# Tuning a nanobody against a putative Se/S carrier protein

The surface this nanobody covers has two sides. One is a helix that runs from greasy leucine and alanine residues to a polar end with an arginine. The other is a stretch of beta strand bearing an isoleucine and a lysine. Both belong to a putative Se/S carrier protein-like domain-containing protein from Bombilactobacillus mellifer, and the sequence here may be just one domain of it.

Target: MGNDFGLVVFDSTHAAIQTQTLFEQAQLKNRMLTTPGNLSAGCGLSIYFDLADLAQITRLLQQQQVTYRALYQVHKDGLHSQYQLIKNEVRG

Starting nanobody: QVQLVESGGGLVQPRGSLRLSCAASGFISDFFLMSWYRQAPGKEREMVSTIIIPINYTNYSDSVKGRFTISRDNAKNTVYLHMNSLKPEDTAVYYCNAFNDNEDPWGQGTQVTVSS

In silico complex, binder last:
């Protein structure tokens, strides 16, 4: 849609699927993606979201106690994607 | 824990301007969703504007787009709501909220009254 969007990155397939279900139920724009390699040392799942929905998304994930690795802002500038970290989650 | 203090409310004529301030004190994490909400008498509290820290992405409700601007002072833990072209329908108590994983504090509110 625009050149800027959000990406939530997961280490767990279960958490990614749970999140997509929650976003669908809340009628939030979303798309499941393979995590870009430059954001992780390994493979993983990510979900695209509209940055305008970030407040709702973060509250929803907190309320449902969903574990995720990170939130990024992604800016697409032609052939390049630029990633800015919004938030890391701490893992125990 | 985070404490929020709003200021800058008052009585203003239609088409006037005000700047609200939300000063945050206490522990400040690297991630906060800083928001302004408002509540008019007999109405539910509604979102006005949000800024995402640290990326400074801003969002506005349709009713205030083009008239209000949210900003922050990078040197201070303070968020502003610059309100222009004020209308009687903007009359409300304005609240500041800061959200992160650990906290969801609210300020006590500041009254904005736009006279007719």
């Amino acid at each position: 849609m625009g050149n800027d969007f959000g990406l939530v990155v997961f280490d767990s397939t279960h958490a990614a699927i749970q999140t997509q279900t929650l976003f669908e139920q809340a009628q939030l724009k979303n798309r499941m993606l393979t995590t870009p390699g430059n954001l992780s040392a390994g493979c993983g799942l990510s979900i695209y979201f509209d940055l305008a929905d970030l407040a709702q998304i973060t509250r929803l994930l907190q309320q449902q106690q969903v574990t995720y690795r990170a939130l990024y802002q992604v800016h697409k500038d032609g052939l390049h994607s630029q990633y800015q970290l919004i938030k890391n989650e701490v893992r125990g | 824990q985070v404490q929020l203090v709003e200021s800058g409310g008052g009585l203003v004529q239609p088409r006037g301007s005000l700047r609200l301030s939300c000063a945050a004190s206490g522990f400040i994490s690297d991630f906060f969703l800083m928001s302004w909400y408002r509540q008019a008498p007999g109405k539910e509290r509604e979102m006005v504007s949000t800024i995402i820290i640290p990326i400074n992405y801003t969002n506005y409700s349709d009713s205030v787009k083009g008239r209000f601007t949210i900003s922050r002072d990078n040197a201070k833990n303070t968020v502003y709501l610059h309100m222009n072209s004020l209308k009687p329908e903007d009359t409300a108590v304005y609240y500041c909220n800061a959200f992160n994983d650990n906290e969801d504090p609210w300020g006590q509110g500041t009254q904005v009254t736009v006279s007719s």

All structures and binding outcomes here come from computation, not experiment. Numbering is sequential along each chain and follows no antibody scheme.

At the start, the nanobody's CDR1 loop spans both sides, with F31 on target I86 and K87, and L33 on target L54 and A55. CDR2 supplies mostly nonpolar contacts. In CDR3, D101 and D104 form salt bridges with target K87 and R59, respectively. Each round mutates the nanobody and compares it with the parent sequence, the best design so far.

## Round 1: Y57->I + N59->T

This CDR2 pair is inferior by the score. In the parent sequence, Y57 rests on target L51 and N59 on target A52, just ahead of the helix. The variant has no reliable pose, so neither mutation can be singled out.

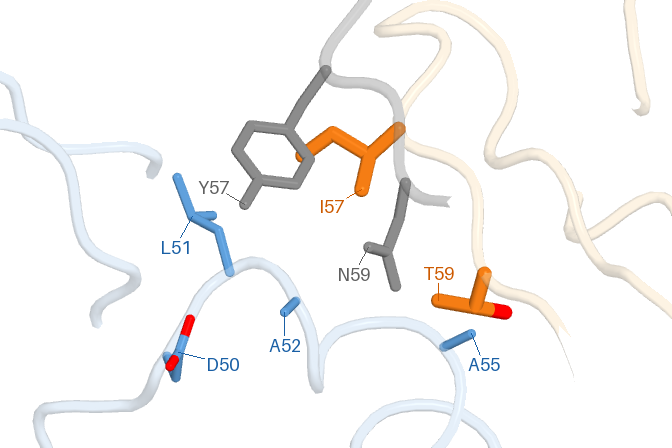
Y57->I + N59->T near target D50, L51, A52 and A55, with old side chains gray, new ones orange and target residues blue. In every panel, a dashed line is a polar contact in that particular model; the text counts only contacts that most of the models share.

## Round 2: P54->N

Predicted binding is about the same. Proline only leans on target I86, whereas asparagine also hydrogen-bonds to the backbone of L85 and I86. Meanwhile, nanobody F31 leaves the target and F32 meets target T58 and K87, a reshuffle that may offset the new bonds. The mutation is not kept.

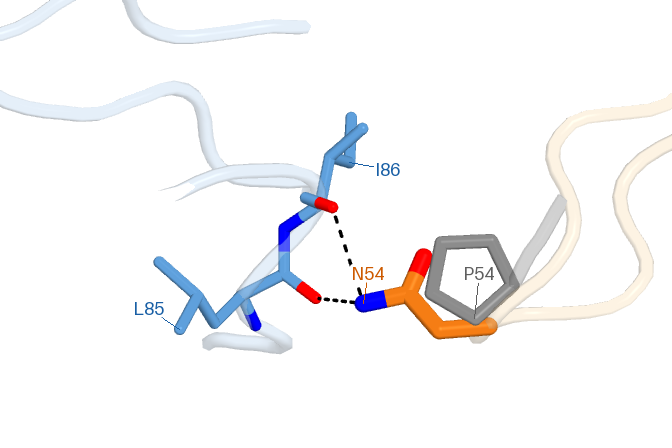
P54->N beside target L85 and I86.

## Round 3: L33->W + P54->N

The score again hardly moves. In CDR1, the larger tryptophan keeps leucine's contacts with target L54 and A55 and adds T58, while N54 makes the same backbone bonds. Nanobody F31 and I55, however, lose touch with target I86. The starting design remains the parent sequence.

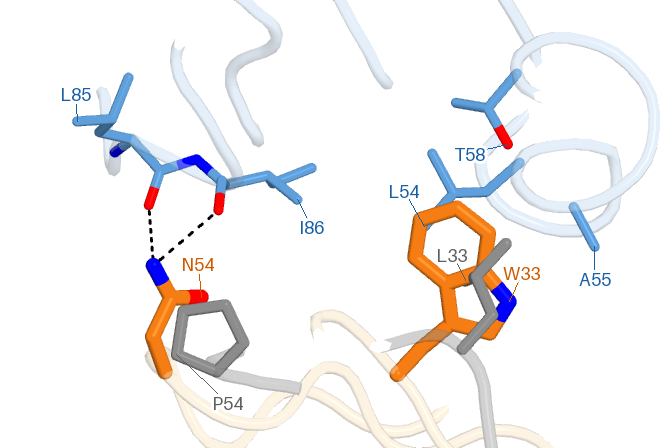
L33->W + P54->N with target L54, A55, T58, L85 and I86.

## Round 4: L33->W

On its own, this mutation is predicted to bind more weakly. Leucine's fit against target L54 and A55 gives way to an uncertain pose. Since round 3 tolerates the same tryptophan, room for its ring may depend on the residue at nanobody position 54.

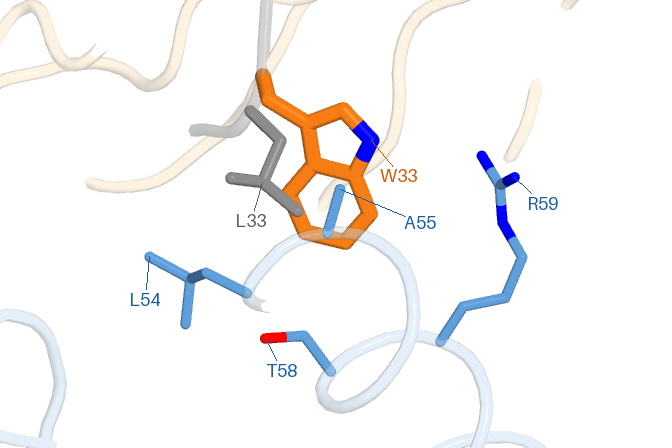
L33->W near target L54, A55, T58 and R59.

## Round 5: Y57->I + F99->Y

The modelled interface deteriorates. The parent sequence has Y57 on target L51 and, in CDR3, F99 on target T58 and R59, but the variant cannot be placed with confidence. Y57->I is shared with round 1, which casts suspicion on losing that broad ring without proving the case.

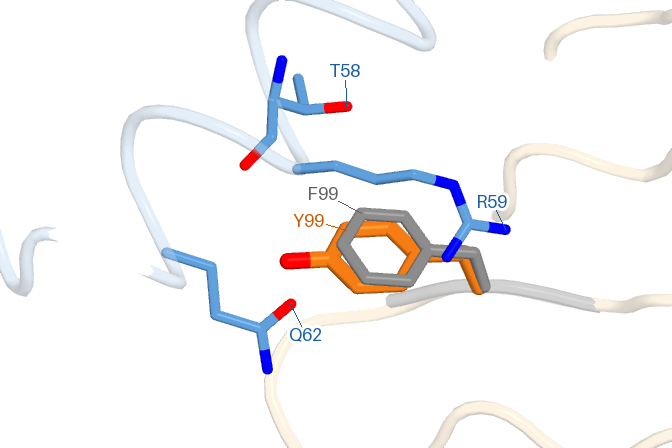
F99->Y near target T58, R59 and Q62, with the variant laid onto the earlier design's pose.

## Round 6: I55->W + D104->Y

This variant is inferior by the score, and its pose is uncertain. One mutation puts a bulky ring where I55 fits against target Q73, Q84 and I86. The other removes the charge that pairs with target R59. Crowding or the missing salt bridge could each be responsible.

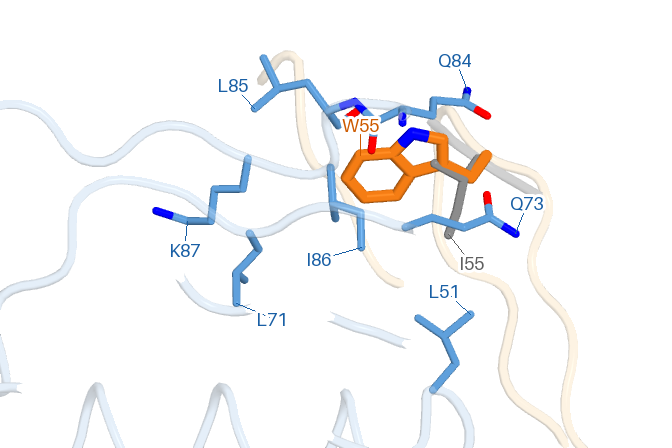
I55->W among target L51, L71, Q73, Q84, L85, I86 and K87, with the variant laid onto the earlier design's pose.

## Round 7: P54->N + F99->Y

Together, these are predicted to bind much more tightly. N54 bonds to the backbone of target L85 and I86. Tyrosine keeps phenylalanine's ring contacts with target T58 and R59, and its hydroxyl allows a hydrogen bond to Q62. Nanobody F32 also takes over from F31 on the strand.

Because P54->N alone is neutral, Y99 appears to make the difference, though it may need N54 alongside it. Both mutations enter the parent sequence.

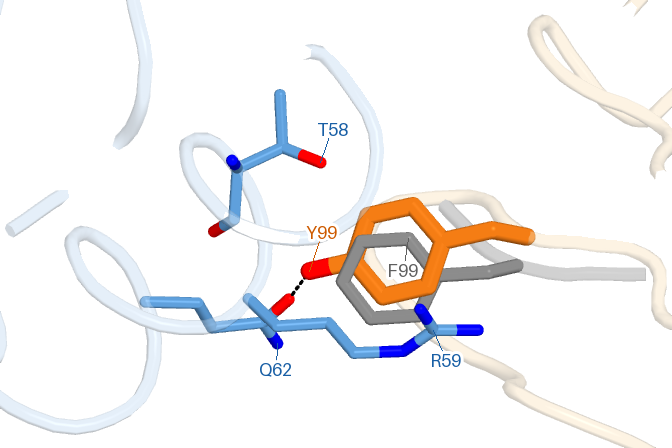
F99->Y beside target T58, R59 and Q62.

## Round 8: N97->S + Y99->D

The modelled interface deteriorates sharply, leaving no dependable pose. In the parent sequence, N97 hydrogen-bonds to target R59, while Y99 covers T58 and R59 and bonds to Q62. Both replacements are shorter and may fail to reach these partners, even with aspartate's charge suiting the nearby arginine.

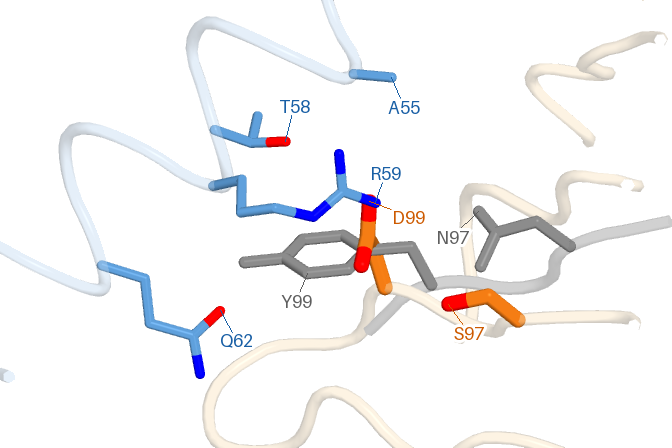
N97->S + Y99->D near target A55, T58, R59 and Q62.

## Round 9: D101->Q

This single mutation is far inferior by the score. D101 makes a salt bridge with target K87 and a backbone hydrogen bond to Q62, and with glutamine the pose becomes uncertain. A neutral amide cannot replace the ion pair, so the negative charge probably matters despite the acidic target E89 nearby.

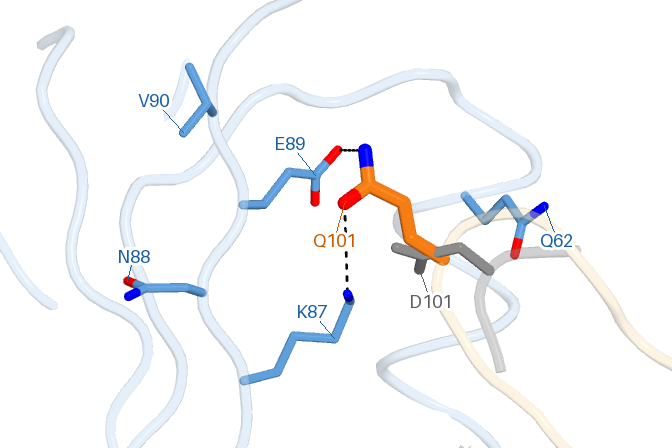
D101->Q near target Q62, K87, N88, E89 and V90.

## Round 10: L33->W

With N54 and Y99 in place, predicted binding is essentially unchanged. Tryptophan extends beyond target L54 and A55 to T58, I86 and K87, bridging helix and strand. But nanobody F32 gives up T58 and I86, so the ring seems largely to replace its neighbor's contacts. The parent sequence stays as it is.

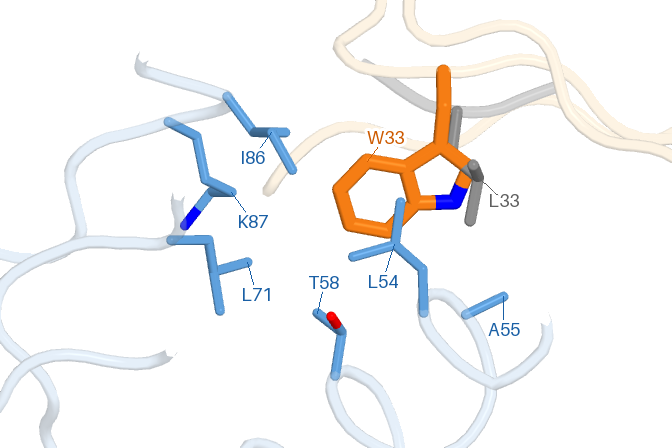
L33->W among target L54, A55, T58, L71, I86 and K87.

## Round 11: S29->D

The variant is predicted to bind more weakly. Neither serine nor aspartate steadily touches the target from this CDR1 position. Elsewhere, nanobody F32 loses target I86, N59 loses target L51, and framework Y37 loses its hydrogen bond to target R59. The effect looks indirect, perhaps a change in loop shape.

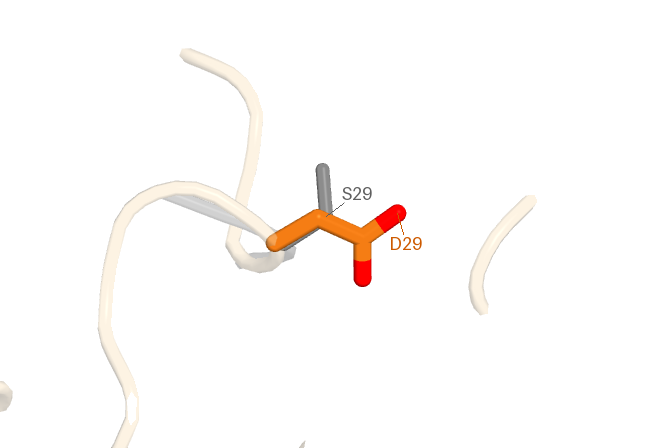
S29->D, with no target residue close enough to be drawn.

## Round 12: I52->T + I55->V

The modelled interface deteriorates badly. In CDR2, I52 sits on target L54 and I86, but the smaller, polar threonine makes no lasting contact. Valine leaves I55's partners, target Q73 and Q84, and only grazes L85 and I86. The hydrogen bonds from nanobody N54 and Y99 vanish too, suggesting that one or both isoleucines help seat the whole interface.

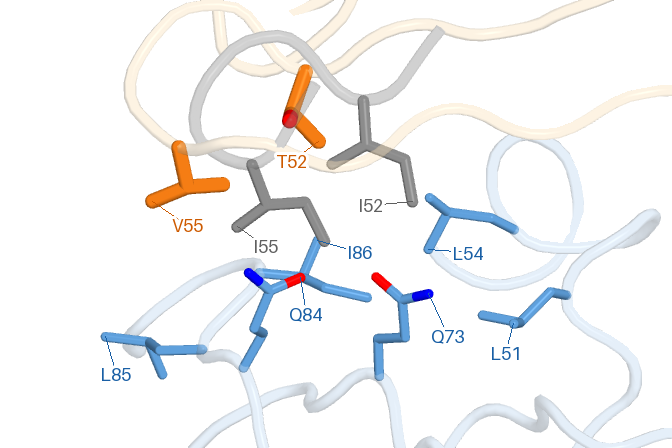
I52->T + I55->V near target L51, L54, Q73, Q84, L85 and I86.

## Round 13: L33->W + N102->R

This pair is superior by the score. W33 again spreads from target L54 and A55 to T58 and I86, at the expense of nanobody F32. Position 102 in CDR3 has no steady target contact before or after. The comparison with round 10 points to R102, at least alongside W33, but the contacts do not explain why. Both mutations are carried forward.

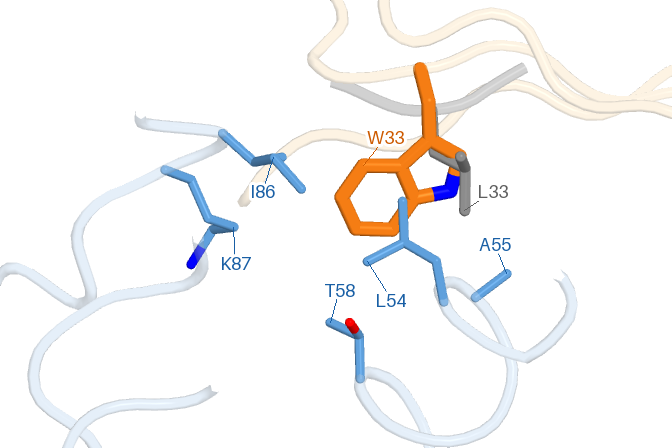
L33->W against target L54, A55, T58, I86 and K87.

## Round 14: I52->M

Predicted binding is much weaker. Methionine touches the same target residues as isoleucine, L54 and I86, and nanobody Y57 even gains a hydrogen bond to target D4. The contacts do not account for the loss. Possibly the stiff, branched isoleucine fills this spot better than a flexible chain.

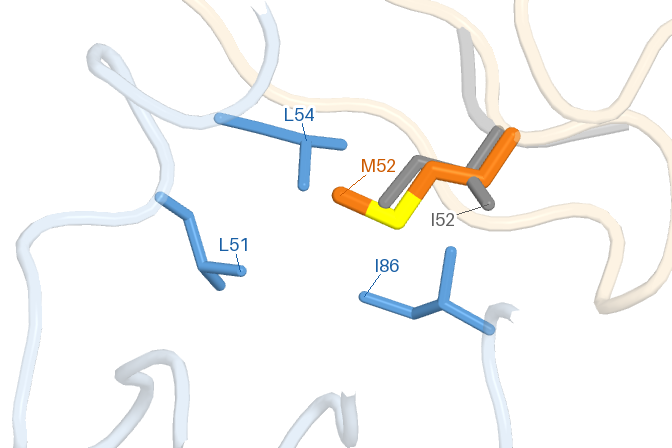
I52->M beside target L51, L54 and I86.

## Round 15: N59->T

The modelled interface improves. In the parent sequence, asparagine now touches only target L51, whereas threonine touches both L51 and A52. Its methyl group plausibly suits this nonpolar patch better than an amide does. T59 joins the parent sequence, and the result adds to the suspicion of Y57->I in round 1, although the backgrounds differ.

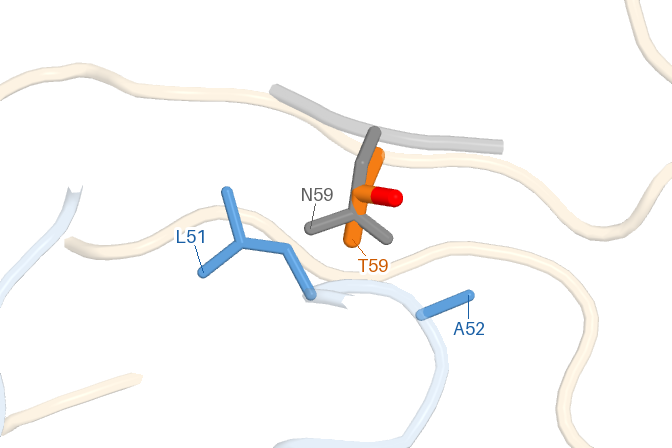
N59->T against target L51 and A52.

## Round 16: W33->F + T59->N

The variant is far inferior by the score. Phenylalanine keeps target L54, A55 and T58 on the helix but falls short of I86 and K87, which tryptophan reaches. Asparagine only brushes target L51 and A52, undoing the previous round's change. Both mutations thin the packing, and the smaller ring's share of the loss is not isolated.

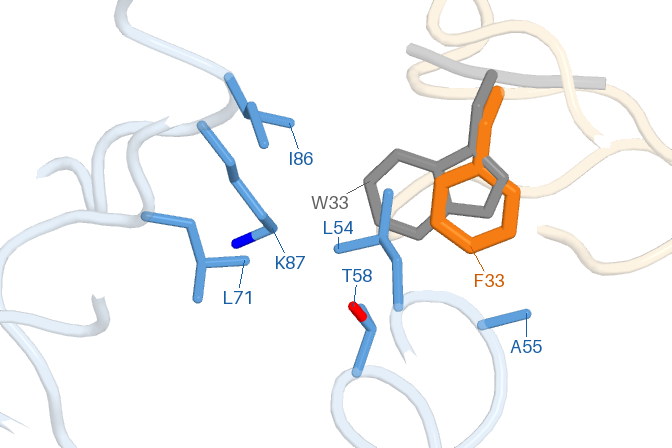
W33->F among target L54, A55, T58, L71, I86 and K87.

## Round 17: N54->P

Restoring proline is predicted to weaken binding. It has no hydrogen-bond donor, so the bonds to the backbone of target L85 and I86 disappear, leaving a faint contact with I86. Nanobody T59 also slips off target L51. Neutral in round 2, asparagine seems to earn its place in this later background.

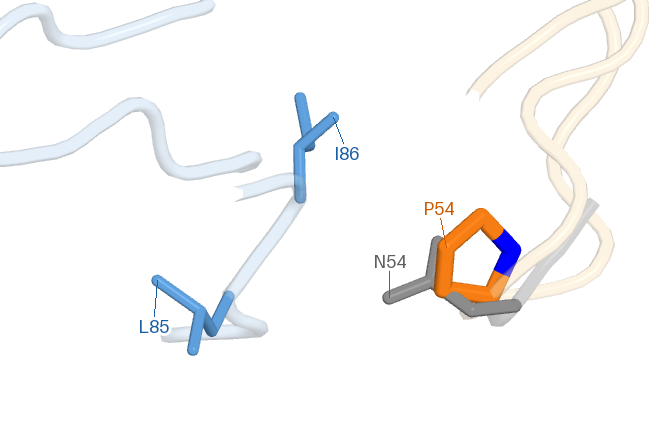
N54->P beside target L85 and I86.

## Round 18: N54->M + Y99->N

The modelled interface deteriorates severely. Methionine cannot reproduce asparagine's bonds and merely skims target L85 and I86. N99 abandons tyrosine's partners, target T58 and Q62, for a glancing contact with K87. Two polar anchors go at once, and a new contact between nanobody W33 and target L71 does not make up for them.

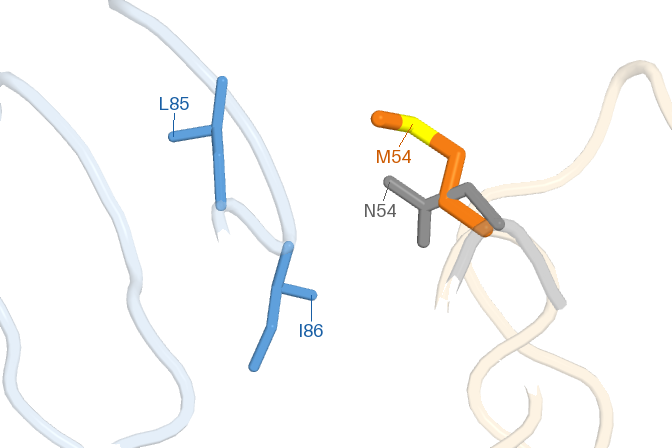
N54->M beside target L85 and I86.

## The resulting design

The best design is the one from round 15, carrying L33->W + P54->N + N59->T + F99->Y + N102->R. It is far superior to the start by the score, with a confidently predicted interface.

Final nanobody: QVQLVESGGGLVQPRGSLRLSCAASGFISDFFWMSWYRQAPGKEREMVSTIIININYTTYSDSVKGRFTISRDNAKNTVYLHMNSLKPEDTAVYYCNAYNDREDPWGQGTQVTVSS

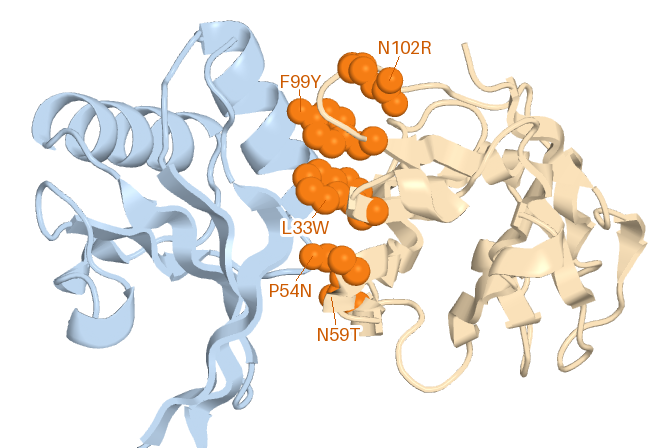
The whole final complex, with the target pale blue, the nanobody pale orange and side chains that differ from the start as orange spheres.

## What this target wants from a binder

The predictions favor a nonpolar center covering target L54 and I86. Nanobody I52 touches both, and methionine is a poor substitute. W33 bridges helix and strand, though it is accommodated only in designs that also have N54. Nearby, the favored arrangement keeps I55 on target Q73 and Q84, the ring of Y57 on target L51, and a compact threonine at 59 on target L51 and A52.

Around that center, the models favor well-placed hydrogen bonds: asparagine at nanobody position 54 for the backbone of target L85 and I86, and tyrosine at 99 to lie on target T58 and reach Q62. The target's positive residues call for acidic partners. The clearest case is nanobody D101 with target K87. Target R59 is met by nanobody D104, N97 and Y37, none tested alone. Arginine at 102 is favored too, for no visible reason.

The predictions argue against neutralizing D101, adding aspartate at 29, shrinking the CDR2 isoleucines together, or replacing Y99 with a short polar residue, although that last change is seen only in pairs. They also warn against judging a mutation by added contacts alone, since its value here often depends on the rest of the nanobody.